# Binder substitutions against the ascorbate-specific PTS system EIIA component

The target is the ascorbate-specific PTS system EIIA component from Gammaproteobacteria.

Target sequence: MITEKHVALNIATDSPQDAICQVGQLMVNNGLVEPSYIEGMLHIYEEFGPYWVLTHGLAMPHARPEDGAIESGFVIMTLEQPLNFGHEEHDPVSIVIGMSATDQNKHIENIQQLTQVLNNKQKINMIMQAKEYPEVIEIMNR

Starting binder: QSLEEKKEEKRLKKEVEKAVKDFRDFMDKDGSKSGGSEFILIYLKLTPRLFEAYLKYFAFLSR

The predicted pose of the binder on its target:
């Protein structure tokens, strides 16, 4: 269940590293991860690049469960200005979904849930353009 | 639903099943045996495949 505390709209950021830190802090504030998870996500991004930009406009930063996953779930951050993560096909990014999974089965479940909700471009565009939290919350909990 | 639509739905569902199976089989076999870098590399490659397979399937169902 996604509520207002899981959503941050129109966040100003000027680098992928800052975006990862901000979405990671939202995850920490929601009790999903330990602060060390943020460092895990940063290391993964620096070592392996922008593989988690999974479709046009959407990044799904994550780390390993042992990097500090406490609870499985996700948070949603939209960006004031689109940001290039370096993905050859899916940049620029306007939606950053921080994802935590306590094990690999929960990781699969998170992916399934996200794709069930975000199964068309209209829903993704509505989230990118959202100005009020209920707009995002309603889409994500459908 | 036309015969062609039924065939496409079945094809997309099989792609999801294979992506899930590949993800689970790899994790069961190599989860603790490989060094951290190999585990992360494979995990990171399989996640985009899993996402794409699910996305295509659910997009087809919702059209």
């Amino acid at each position: 269940m996604i509520t207002e505390k899981h959503v941050a709209l129109n966040i100003a950021t000027d680098s992928p590293q800052d975006a990862i830190c901000q979405v990671g802090q939202l995850m920490v504030n929601n009790g999903l991860v330990e602060p060390s998870y943020i460092e895990g996500m940063l290391h993964i991004y620096e070592e392996f690049g922008p593989y988690w930009v999974l479709t046009h406009g959407l990044a799904m930063p994550h780390a390993r469960p042992e990097d500090g996953a406490i609870e499985s779930g996700f948070v949603i951050m939209t960006l004031e200005q689109p940001l290039n993560f370096g993905h050859e096909e899916h940049d620029p990014v306007s939606i950053v979904i921080g994802m935590s999974a306590t094990d690999q089965n929960k990781h699969i479940e998170n992916i399934q849930q996200l794709t069930q909700v975000l199964n068309n471009k209209q829903k993704i565009n509505m989230i990118m353009q959202a100005k009020e939290y209920p707009e995002v919350i309603e889409i994500m909990n459908r | 639903q036309s015969l062609e639509e039924k065939k496409e739905e079945k094809r997309l569902k099989k792609e999801v099943e294979k992506a899930v199976k590949d993800f689970r089989d790899f994790m069961d076999k190599d989860g603790s045996k490989s060094g951290g870098s190999e585990f992360i590399l494979i995990y990171l490659k399989l996640t985009p495949r899993l996402f794409e397979a699910y996305l295509k399937y659910f997009a087809f169902l919702s059209r």

Nothing here was tested at the bench: all structures and effects on binding are computed predictions.

## Along the binder's helices

Would the binder be predicted to bind better or worse after F26L than the starting design, our first reference?

Result: Far worse. Binder F26, in helix 1, has no lasting contact with the target, yet the mutant cannot be placed reliably. Contacts do not explain this; perhaps the ring supports the binder's own fold.

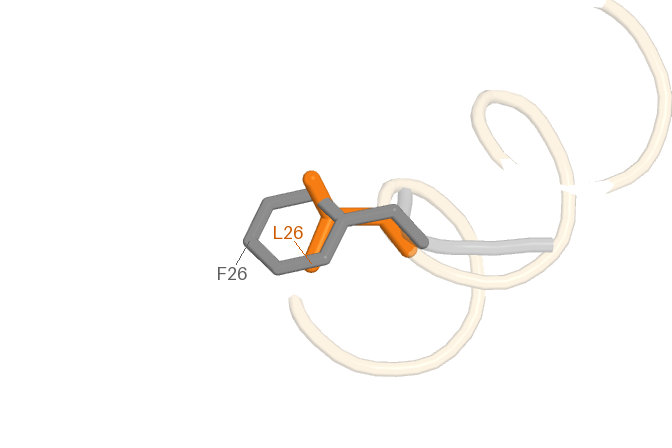
F26L overlaid on the earlier pose, with the old side chain gray, the new one orange and no target residue (blue in close-ups) near enough to draw. Here and below, any dashes link polar atoms that lie close in one sampled model; the description keeps to bonds found in a majority of the models.

Would L41N, L50M and F51R together be expected to help or hurt the interaction?

Result: Hurt, badly, leaving the binding position uncertain. In the reference's helix 2, L41 rests on target F48, L50 on target I108 and I111, and F51 on target L54, T55, I111 and T115. Polar or charged groups plausibly suit these largely nonpolar surfaces poorly, though no substitution is isolated.

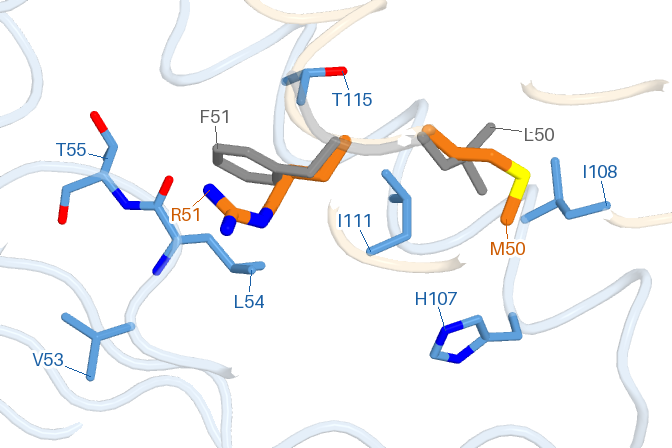
F51R and L50M overlaid on the earlier pose, near target L54, T55, I108, I111 and T115.

Is the mutant with S37P, L44H and F58Y predicted to improve on the reference?

Result: Yes, and it becomes the reference. Y58 keeps phenylalanine's contacts with target Q112, T115 and Q116 and adds hydrogen bonds to both glutamines. H44 retains leucine's contact with target Y51 and now hydrogen-bonds to the backbone of target F48. Position 37 makes no consistent contact either way. The new hydrogen bonds may help, but credit cannot be divided.

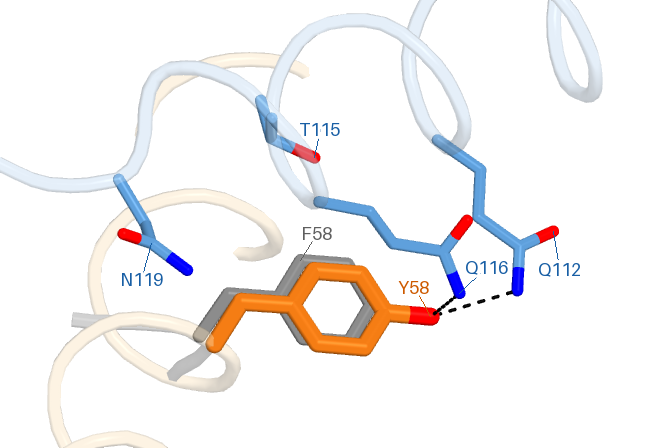
F58Y with target Q112, T115, Q116 and N119.

Should the binder bind better or worse after P48A?

Result: Better, by prediction, so A48 is carried forward. Binder P48 lies against target L54, whereas alanine only grazes target Y51 and L54. Contacts shift nearby, with binder P37 and L41 now meeting target F48. Removing a proline from within helix 2 probably lets it form and settle more readily.

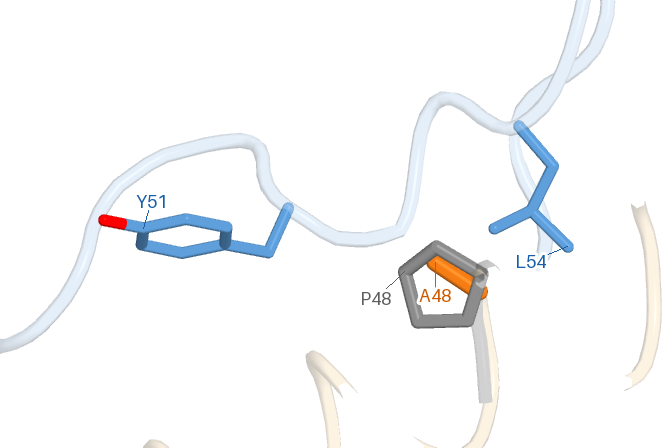
P48A with target Y51 and L54.

Would T47I, Y54A and Y58D be predicted to help or hurt?

Result: Hurt, severely; no dependable bound structure emerges. Isoleucine lacks the hydroxyl that binder T47 offers target H107. The other substitutions remove both tyrosine rings covering target Q112 and T115. Any of these losses could matter.

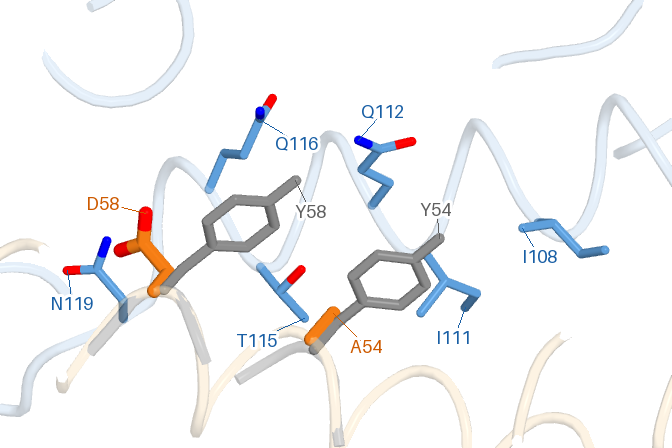
Y58D and Y54A overlaid on the earlier pose, near target I108, Q112, T115 and Q116.

## Around the edges of the interface

Is the D28N mutant a predicted improvement?

Result: No, roughly equal, so the reference stays. Aspartate and asparagine in helix 1 both hydrogen-bond to target Q104, suggesting that the charge is dispensable.

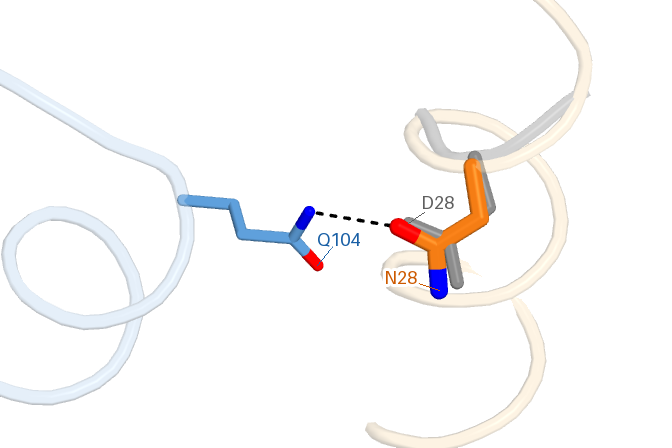
D28N with target Q104.

Is binding expected to be better or worse after S62N?

Result: Neither, and it is not kept. At the end of helix 2, serine just brushes target N119, while asparagine hydrogen-bonds to it. Such a peripheral bond may merely replace one with water.

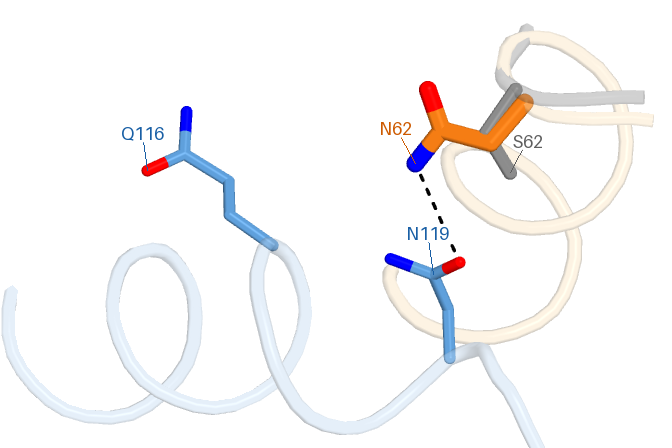
S62N with target Q116 and N119.

Would R24N, M27E and S62D help or hurt predicted binding?

Result: Neither, really, and the reference stands. Binder position 24 trades a hydrogen bond to target N105 and contact with I108 for a hydrogen bond to Q104. Binder E27 touches target Q104, as methionine did, and adds a salt bridge to target R64. Binder D62 hydrogen-bonds to target N119. Gains and losses may cancel.

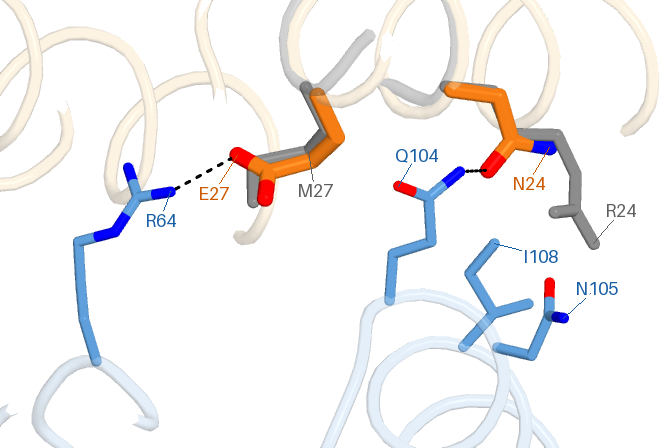
R24N and M27E with target R64, Q104, N105 and I108.

## The target-facing side of helix 2

Does the P37A mutant come out ahead in the predictions?

Result: No, about level, so P37 remains. Both residues contact target F48, although binder L41 loses that contact. Proline itself seems unnecessary here.

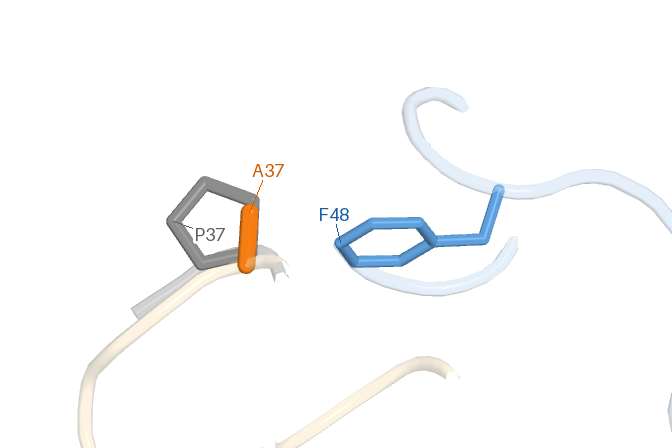
P37A with target F48.

Would modelled binding be better or worse after M27N, L50A and L55E?

Result: Much worse. Binder N27 still meets target Q104, and A50, like the leucine before it, only skims target I108 and I111. Binder L55 sits against target T115 and N119, which glutamate scarcely reaches. Helix 1 also loses the links from R24 to target I108 and D28 to target Q104. Losing two leucines may loosen the fit, but their effects are not separated.

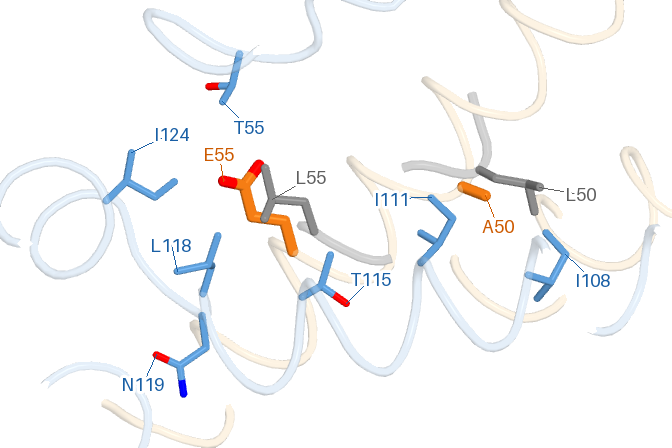
L55E and L50A with target T55, I108, I111, T115, L118 and N119.

Is L50M alone expected to help or hurt?

Result: Neither, and L50 stays. Methionine leans more firmly on target I108, while binder Y54 loses contact there. This tolerance suggests that L41N or F51R caused the earlier triple mutant's setback, though the reference has since changed.

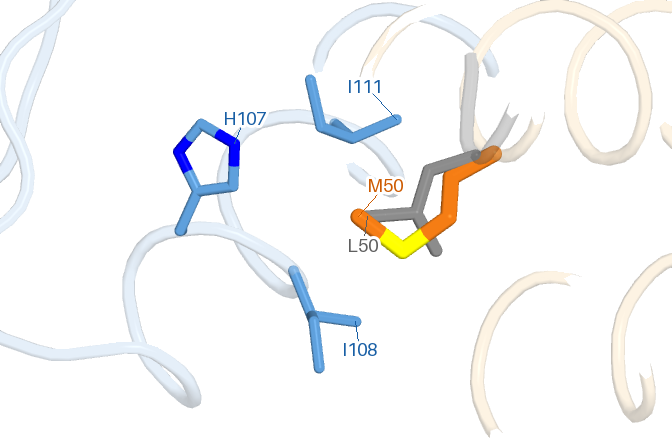
L50M with target H107, I108 and I111.

Is the F39Y mutant predicted to surpass the reference?

Result: No, it is comparable and is not adopted. Binder F39 lies along target R64. Tyrosine gives up that contact and binder I40 picks it up, possibly compensating.

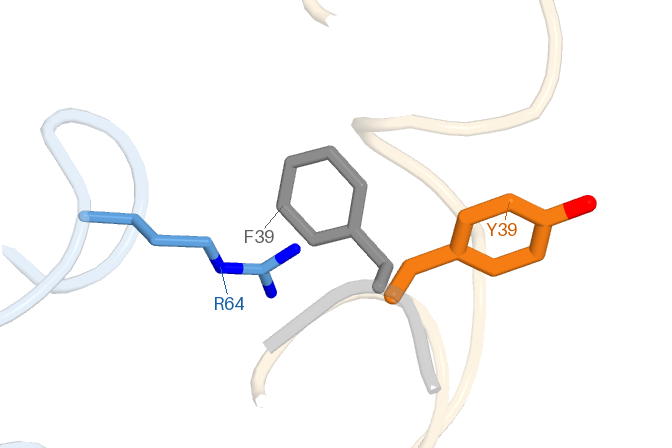
F39Y with target R64.

Would the binder be expected to bind better or worse after H44F, F51R and Y58H?

Result: Far worse, with no trustworthy placement. In this reference, binder H44 touches target I44 and hydrogen-bonds to target H62, including its backbone; a phenyl ring cannot form those bonds. Histidine at 58 has less reach than tyrosine toward target Q112 and Q116. F51R again aims a charge at a nonpolar patch, making it a suspect, although it never appears alone.

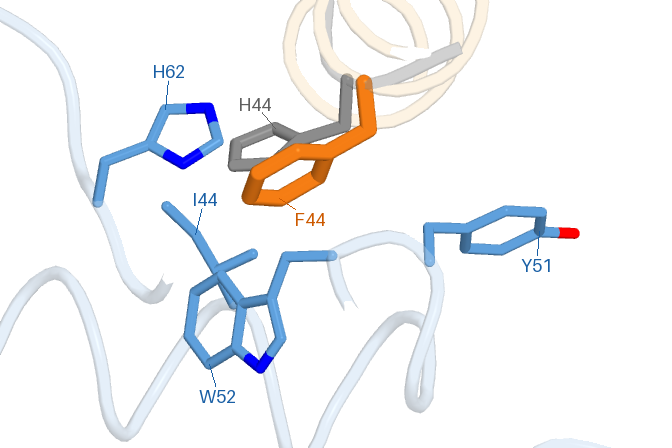
H44F overlaid on the earlier pose, near target I44, Y51, W52 and H62.

Would F23Y, D28N and F51L help or hurt, according to the predictions?

Result: Hurt. Binder Y23 preserves phenylalanine's contacts with target Q104, H107 and I108, and N28 still bonds to Q104. Binder L51 retains target L54 and I111 and gains M60, but loses T55 and T115. Binder Y43 also lets go of target H107. Since D28N alone is neutral, one or both phenylalanine replacements are probably responsible.

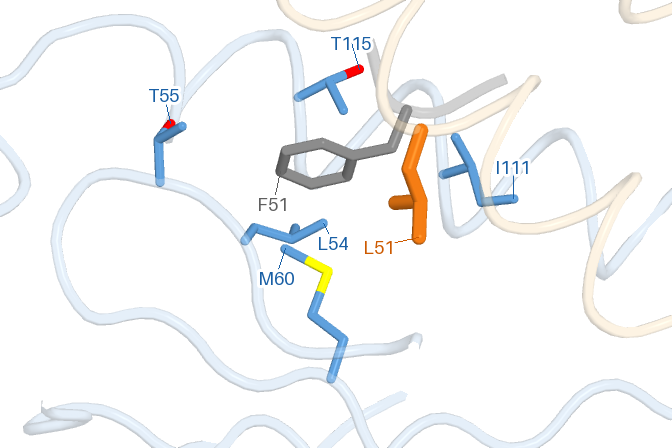
F51L with target L54, T55, M60, I111 and T115.

## The flanks near target F48 and Q104

Is the mutant with M27E, P37K and A59S a predicted step forward?

Result: No, roughly equal, so the reference holds. Binder E27 and K37 keep their predecessors' contacts and add salt bridges to target R64 and E47, respectively. Binder S59 hydrogen-bonds to the backbone of target N119, which alanine simply touched. These polar pairings may barely repay the cost of shedding water.

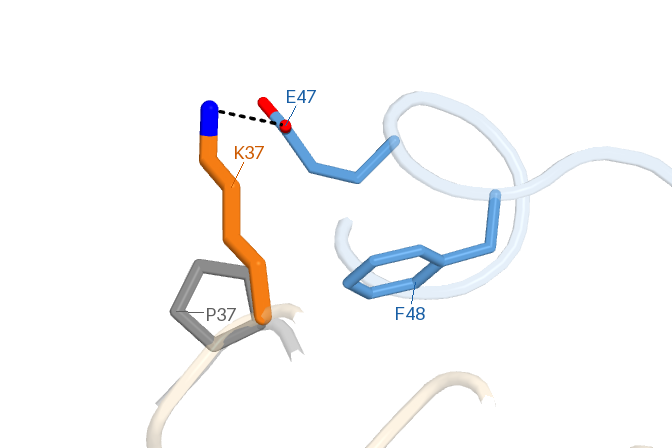
P37K with target E47 and F48.

Should predicted binding be better or worse after K21A, R24N and L41R?

Result: Neither, and none is kept. Binder position 21 stays clear of the target, and N24 again exchanges target N105 and I108 for Q104. Binder R41 contacts target F48 and Y51 as leucine did, perhaps through the nonpolar stretch of its side chain.

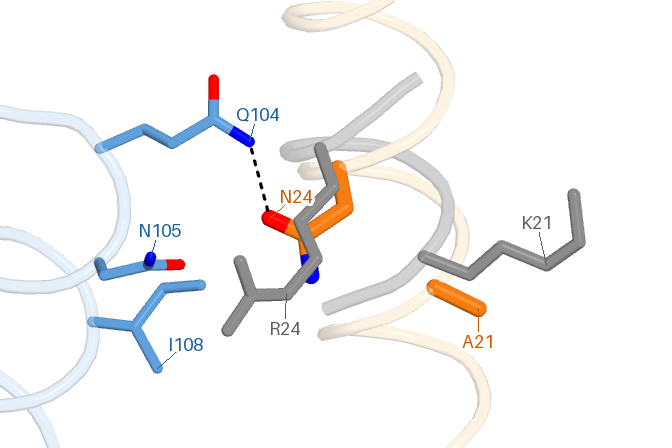
R24N and K21A with target Q104, N105 and I108.

Would K18Q, D30E and L41P be expected to help or hurt?

Result: Neither, really, so the reference is unchanged. Binder positions 18 and 30 make no persistent target contact before or after. Binder P41 still meets target F48 and Y51; proline may be less disruptive this early in helix 2 than at position 48.

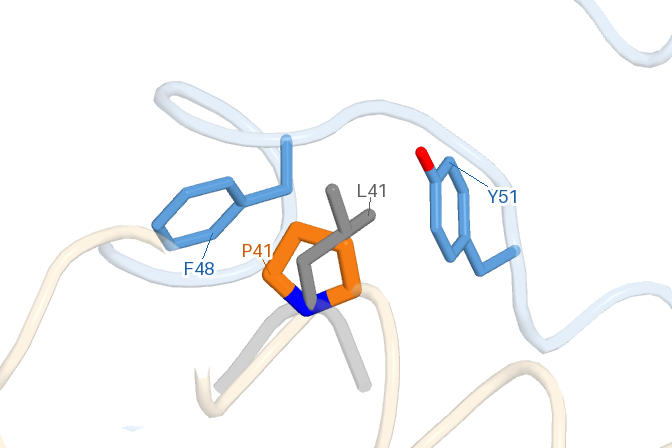
L41P with target F48 and Y51.

## What this target wants

The best design carries S37P, L44H, P48A and F58Y. It is predicted to bind far better than the start, with a confidently modelled interface.

Final binder: QSLEEKKEEKRLKKEVEKAVKDFRDFMDKDGSKSGGPEFILIYHKLTARLFEAYLKYYAFLSR

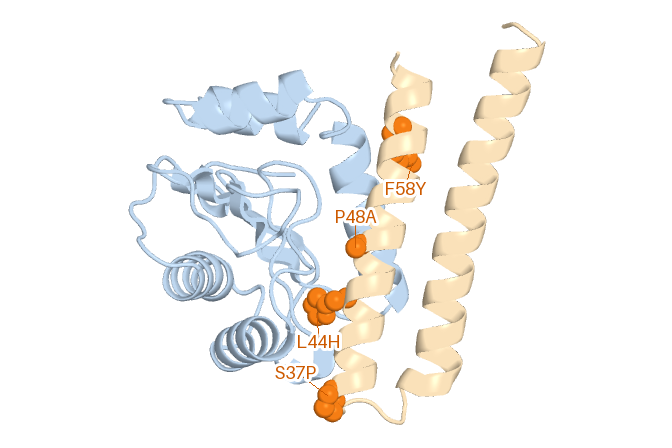
The final complex, with the target pale blue, the binder pale orange and side chains that differ from the start as orange spheres.

The predictions favor a largely nonpolar helix 2 face with well-placed hydrogen bonds. Binder F51 covers target L54, T55, I111 and T115, flanked by Y54, L55 and either leucine or methionine at 50. Binder Y58 bonds to target Q112 and Q116, H44 to target H62, and Y43 and T47 to target H107. In helix 1, V20 and F23 cover target I108. Support for these choices comes mostly from contacts and combined substitutions.

The clearest single-substitution lessons are to prefer alanine over proline at binder position 48 and to keep F26, despite its lack of target contact. Binder positions 24, 28, 37, 39, 41 and 62 accept some variation, and extra polar bonds at the rim bring no clear predicted gain. The predictions caution against combinations that put charge at binder positions 51, 55 or 58, or shrink the side chains at 50, 51 or 54.